The site on DNA gyrase subunit A from Nocardioides poses a problem of mixed chemistry. It is mostly helical, and acidic and basic side chains lie close to one another and to hydrophobic patches, so a charge that suits one neighbour may repel the next. The binder is an antibody Fv. All structures and outcomes here come from computation, not from experiment.

Target sequence: MKNRNPEVGPEEDLQDALRQVHIYAAIAAAASDAHAILDVMLSAADPEAANRALVDRYAFTEVQAWAVMDLQFRRLTAMDRAKIEQRRHELGERVKDLERQLGRA

Starting design: VH: EVQLVESGPGLVKPSETLSLTCTVSRFSDDLYLWTWIRQPPGKGLEWIGGIKNDGYTSYSSWAKSRVTISVDTSKNQFSLKLSSVTAADTAVYYCARLDFGLSSYGLFIGLWGQGTLVTVSS VL: DIQMTQSPSSLSASVGDRVTITCQSIKSSSIKFSGWYQQKPGKAPKLLIYEVDKLQSGVPSRFSGSGSGTDFTLTISSLQPEDFATYYCAGFDYSSRELTFGQGTKVEIK

Binder residues carry H: for the heavy chain or L: for the light chain, and target residues have no prefix. Numbering is sequential along each chain. Every design is built on and compared with the running best, initially the starting design.

## Design 1

H:R26K/H:D99E/H:F100K ranks far lower. In the starting design, H:R26 lies near the like-charged R94, H:D99 pairs with R19 beside the acidic D16, and H:F100 packs on I23 while its backbone bonds to R19. The variant has no reliable pose. Lysine plausibly suits the hydrophobic I23 poorly, but the mutations cannot be judged separately.

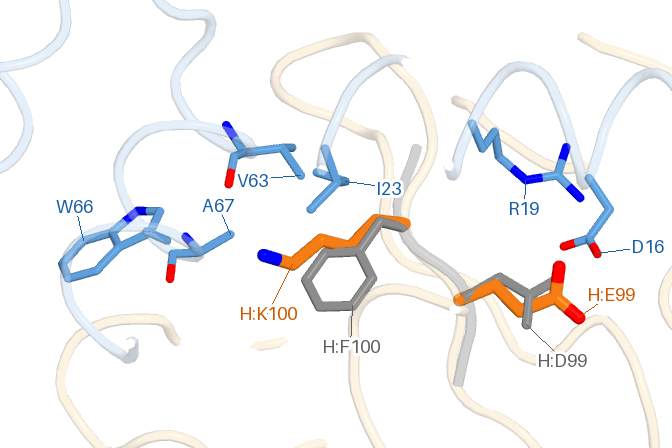
H:F100K/H:D99E is overlaid on the earlier pose near D16, R19 and I23, with old side chains gray, new ones orange and target residues blue. Each close-up shows one of several predicted models, with close polar atoms joined by dashes; the text follows the consensus of the predictions, so the two can differ.

## Design 2

The predicted effect of L:Y94R is negative. The CDR-L3 tyrosine rests against W66, whereas the arginine variant cannot be placed with confidence. An aromatic ring probably makes a better partner for tryptophan here than a flexible, charged chain.

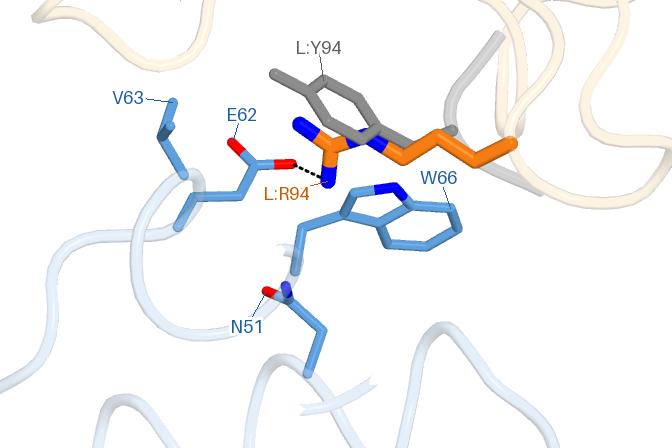
L:Y94R is shown with E62, V63 and W66.

## Design 3

H:G55Q/H:R97I/L:S57T is predicted to bind much worse. Beforehand, H:G55 grazes Q72 and R74, H:R97 forms a salt bridge with D16 despite nearby R19, and L:S57 lies against E12. Isoleucine cannot keep that bridge, which is one possible cause, though the new pose is too uncertain to tell.

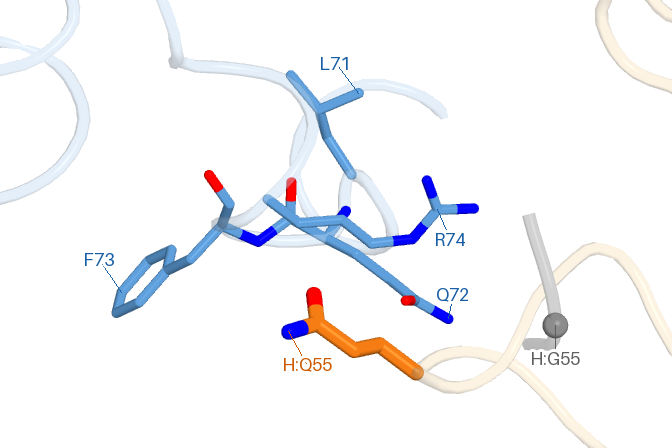
H:G55Q is overlaid on the earlier pose beside Q72 and R74.

## Design 4

L:K32Y ranks about the same and is not carried forward. The CDR-L1 lysine's salt bridge to E62 gives way to a hydrogen bond and packing with the same glutamate. Elsewhere, L:S30 gains contact with W66 and H:K52 loses its bridge to D70. These exchanges seem to balance.

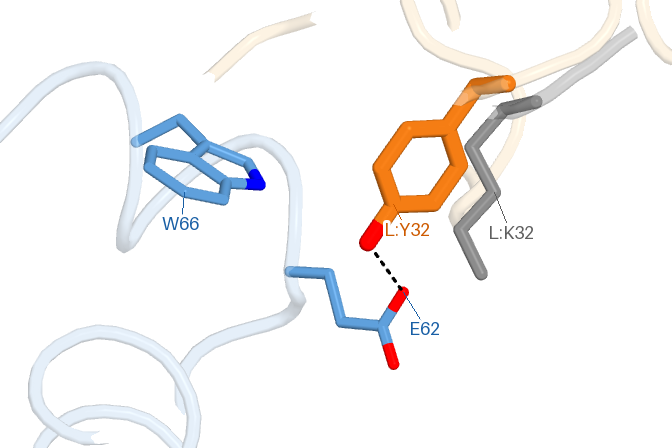
L:K32Y is shown with E62 and W66.

## Design 5

H:G55F/H:F100D/L:Y94R is expected to hurt badly. It puts charges where rings meet I23 and W66 and adds bulk near Q72 and R74, and no dependable pose emerges. L:Y94R is already unfavorable alone, so the share of the other mutations is unknown.

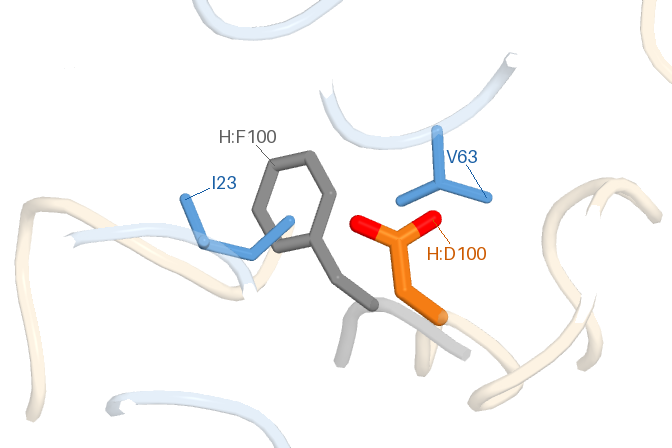
H:F100D is shown with I23 and V63.

## Design 6

For H:D30I/H:F100V/H:F108E, the predicted effect is strongly negative. H:D30 only brushes Y24, while the CDR-H3 phenylalanines lie against I23 and R19. Glutamate could in principle pair with R19, but losing both rings may cost more. The complex is too uncertain to check this.

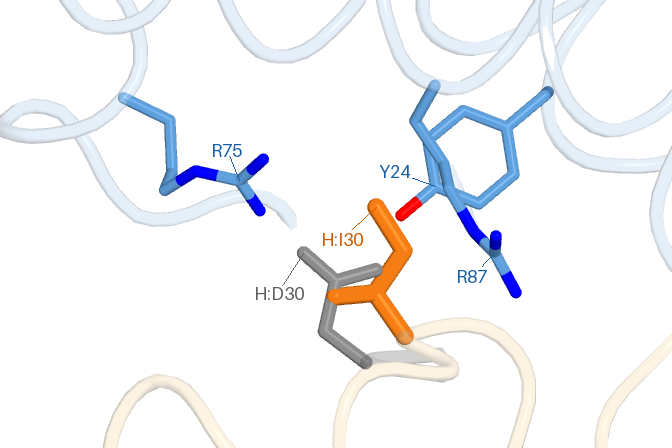
H:D30I is overlaid on the earlier pose near Y24, R75 and R87.

## Design 7

H:D99N is predicted to bind better and becomes the running best. The CDR-H3 aspartate bridges to R19 but sits close to the equally negative D16. Asparagine, similar in size but neutral, gives up the bridge and hydrogen-bonds to D16 instead. Turning repulsion into a bond likely outweighs the loss. The pose also shifts, with H:L31 moving from I27 to Q20 and H:K52 losing its bridge to D70.

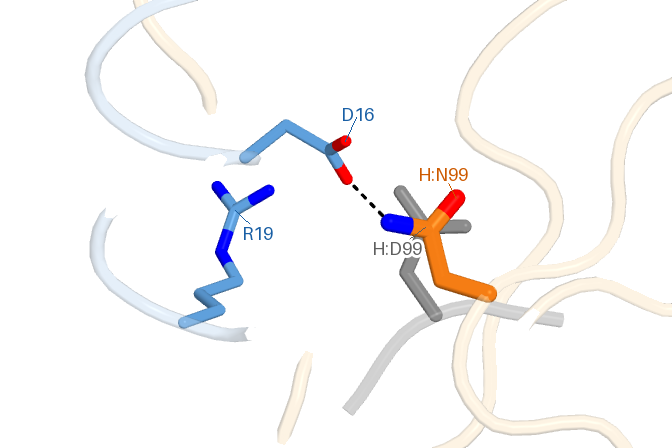
H:D99N is shown with D16 and R19.

## Design 8

H:Y105S ranks far below the running best. The CDR-H3 tyrosine covers E62, V63 and W66, and with serine the model finds no convincing pose. In this version of the loop, the ring appears to supply packing that a small side chain cannot.

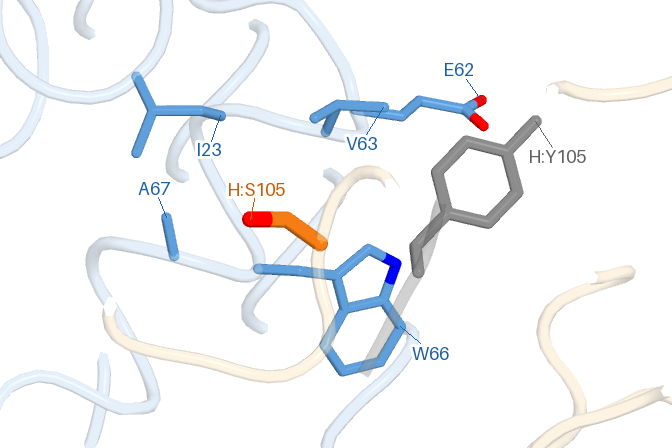
H:Y105S is shown with E62, V63 and W66.

## Design 9

The predicted effect of H:F100Y/H:L102F/H:S104F is positive, making it the running best. H:L102 hardly reaches D70, whereas H:F102 packs on Y24, I27 and A67. H:Y100 has no stable contact in place of the old packing on R19 and I23. H:F104 merely skims D70, and H:S103 takes over from H:S104 in touching W66 and bonding to D70. The new hydrophobic packing may explain the gain, but no mutation is tested alone.

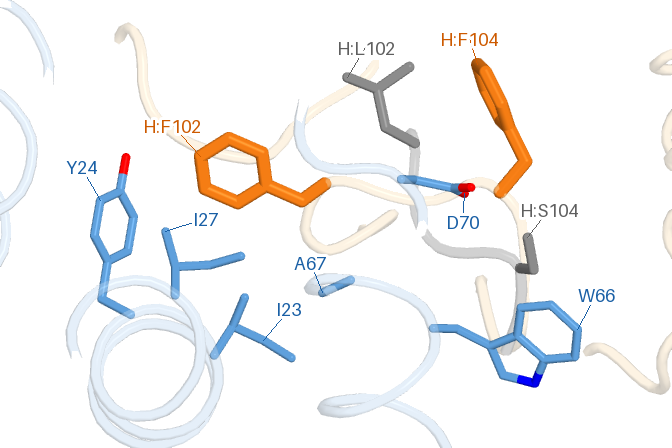
H:L102F/H:S104F is shown with Y24, I27, W66, A67 and D70.

## Design 10

H:F104S/H:Y105S ranks higher and is carried forward as the running best. The restored H:S104 leaves D70 to lie against E62, while position H:105 gives up packing on W66 and only just reaches V63.

The pose shifts. H:Y100 now packs on I23, H:F102 moves to L18, R19 and H22, and the H:S103 backbone bonds to the backbone of E62 and V63. In CDR-H1, H:D29 and H:L31 gain backbone hydrogen bonds to Y24 and Q20. Smaller side chains may let CDR-H3 settle closer to the target. The contrast with design 8 suggests that the effect of H:Y105S depends on the rest of the loop.

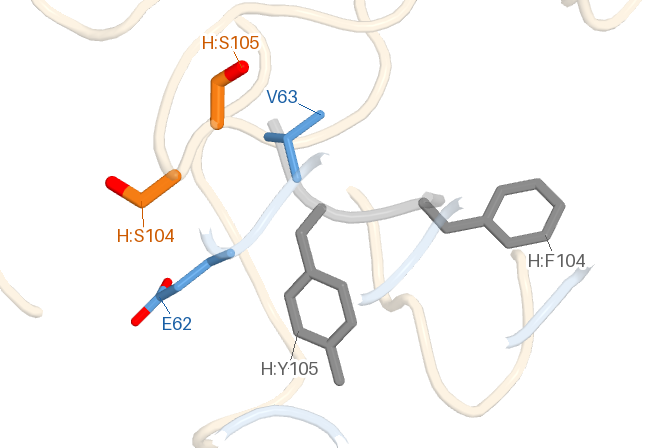
H:F104S/H:Y105S is shown near E62 and V63, with the old binder overlaid on the new pose.

## Design 11

H:F102K is expected to hurt. Lysine keeps the packing on R19 and H22 and the backbone bonds to H22 and T61, but loses L18. The hydrogen bond from L:Y50 to R19 also disappears. A positive charge beside R19 is probably a poor substitute for a ring that reaches the leucine.

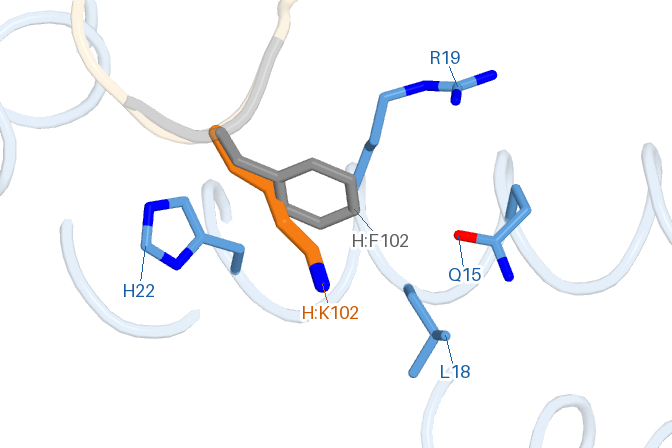
H:F102K is shown with L18, R19 and H22.

## Design 12

H:D29N/H:L31I/L:S29N ranks much lower. Both heavy-chain positions keep their backbone bonds, and H:I31 adds I27 to the packing on I23 and Y24. L:N29 loses the serine's contact with E48. Farther away, the H:S103 backbone bonds to E62 and V63 vanish, as does the bond from L:Y50 to R19, which may matter more than the local changes.

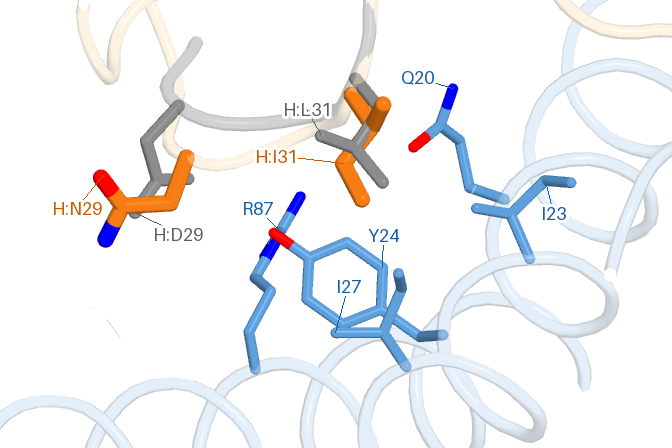
H:L31I/H:D29N is shown with Q20, I23, Y24 and I27.

## Design 13

H:L31I/H:D54N has a large negative predicted effect. It reshapes the side chain lying on I23 and Y24 and removes the CDR-H2 charge that pairs with R74. No trustworthy pose remains to show which matters more.

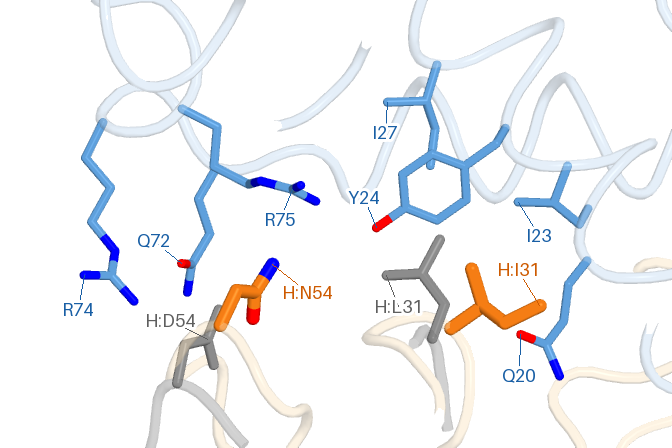
H:L31I/H:D54N is shown with I23, Y24 and R74.

## Design 14

H:L31I/H:K52F is predicted to bind far worse. H:I31 again keeps the leucine's contacts and adds I27, while H:F52 finds no lasting partner in place of the lysine's faint contact with D70. H:S103 loses its backbone bond to E62, and L:S57 leaves E12. The contacts at the mutated positions do not explain so large a drop.

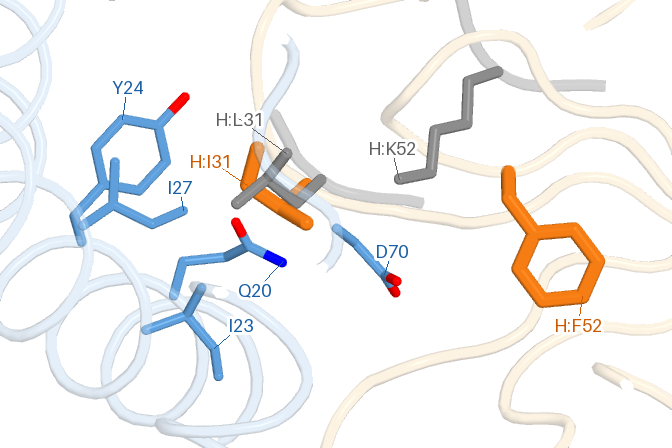
H:L31I/H:K52F is shown with I23, Y24, I27 and D70.

## Design 15

L:Y94L is expected to hurt considerably. Leucine still packs on W66 and also touches V63, but CDR-H3 loses the backbone bonds from H:F102 to T61 and from H:S103 to E62 and V63. Taken with design 2, this suggests that the tyrosine does more than cover W66, perhaps helping to hold the neighbouring loop in place.

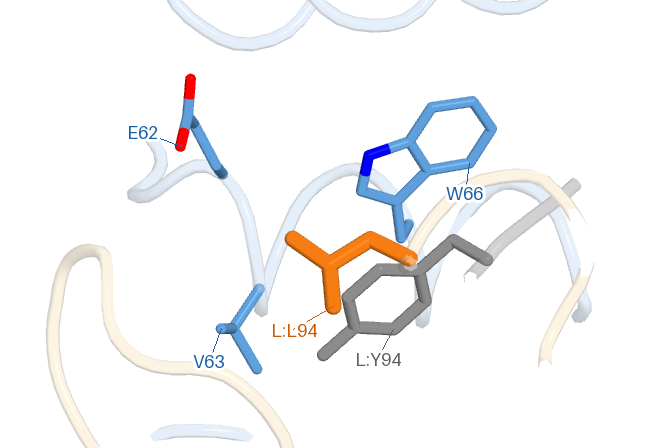
L:Y94L is shown with E62, V63 and W66.

## Design 16

With H:D29N/H:L31I, the predicted effect is sharply negative, so the drop in design 12 does not require L:S29N. The mutated positions keep their contacts, and CDR-H2 gains a bridge from H:D54 to R75 and a bond from H:Y56 to D70. However, the CDR-H3 backbone bonds to T61, E62 and V63 are lost. Every design with H:L31I fares poorly, possibly because branching near the backbone alters how the binder sits, but that mutation is never isolated.

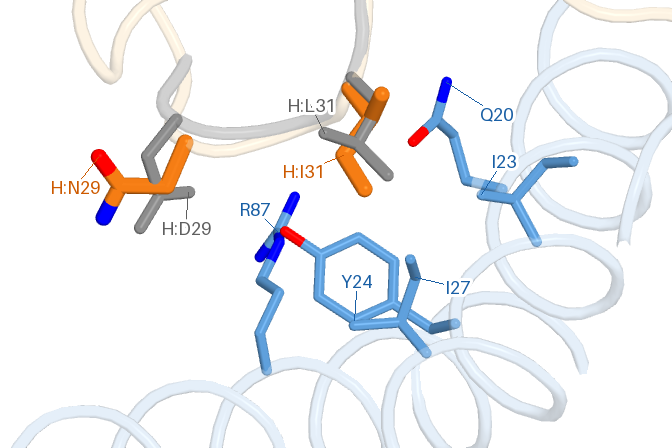
H:L31I/H:D29N is shown with Q20, I23, Y24 and I27.

## Design 17

H:D54N alone ranks far lower. The aspartate's salt bridge to R74 is unavailable to asparagine, and the pose becomes uncertain. This loss could by itself account for design 13. The same substitution is favorable at H:99, probably because that aspartate also faces an acid.

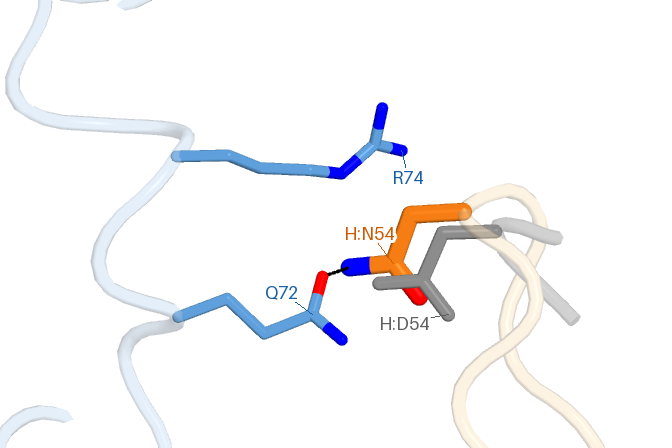
H:D54N is shown with Q72 and R74.

## The resulting binder

Design 10 is the best overall. It carries H:D99N/H:F100Y/H:L102F/H:Y105S, ranks far above the starting design and has a confidently predicted interface.

Final sequence: VH: EVQLVESGPGLVKPSETLSLTCTVSRFSDDLYLWTWIRQPPGKGLEWIGGIKNDGYTSYSSWAKSRVTISVDTSKNQFSLKLSSVTAADTAVYYCARLNYGFSSSGLFIGLWGQGTLVTVSS VL: DIQMTQSPSSLSASVGDRVTITCQSIKSSSIKFSGWYQQKPGKAPKLLIYEVDKLQSGVPSRFSGSGSGTDFTLTISSLQPEDFATYYCAGFDYSSRELTFGQGTKVEIK

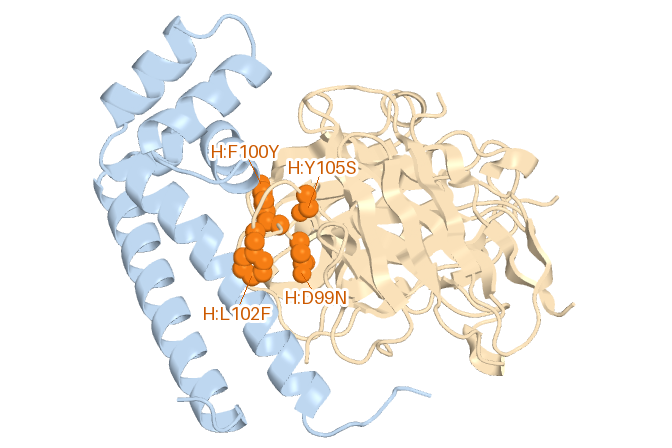
The whole final complex is shown with the target pale blue, the binder pale orange and the side chains that differ from the start as orange spheres.

## What the target asks of a binder

The predictions favor a CDR-H3 with a neutral hydrogen-bonding residue at H:99 facing D16, and a hydrophobic ring at H:102 against L18, R19 and H22. In the best model, H:Y100 covers I23, V63 and A67, and serines at H:103 to H:105 accompany close backbone bonding to the target around E62. Serine at H:105 is favored only alongside the other loop changes.

Around this loop, the predictions favor an acid at H:54 for R74, tyrosine at L:94 for W66 and, less certainly, leucine at H:31 for I23 and Y24. H:R97 bridges to D16, H:D30 to R87 and L:R97 to D70, though none is tested alone. On the starting design, L:32 accepts either lysine or tyrosine opposite E62.

The changes to avoid are an acid next to D16, a positive charge at H:102 or L:94, and loss of the charge facing R74. Extra contacts elsewhere are not expected to make up for disrupting the CDR-H3 backbone bonds to T61, E62 and V63.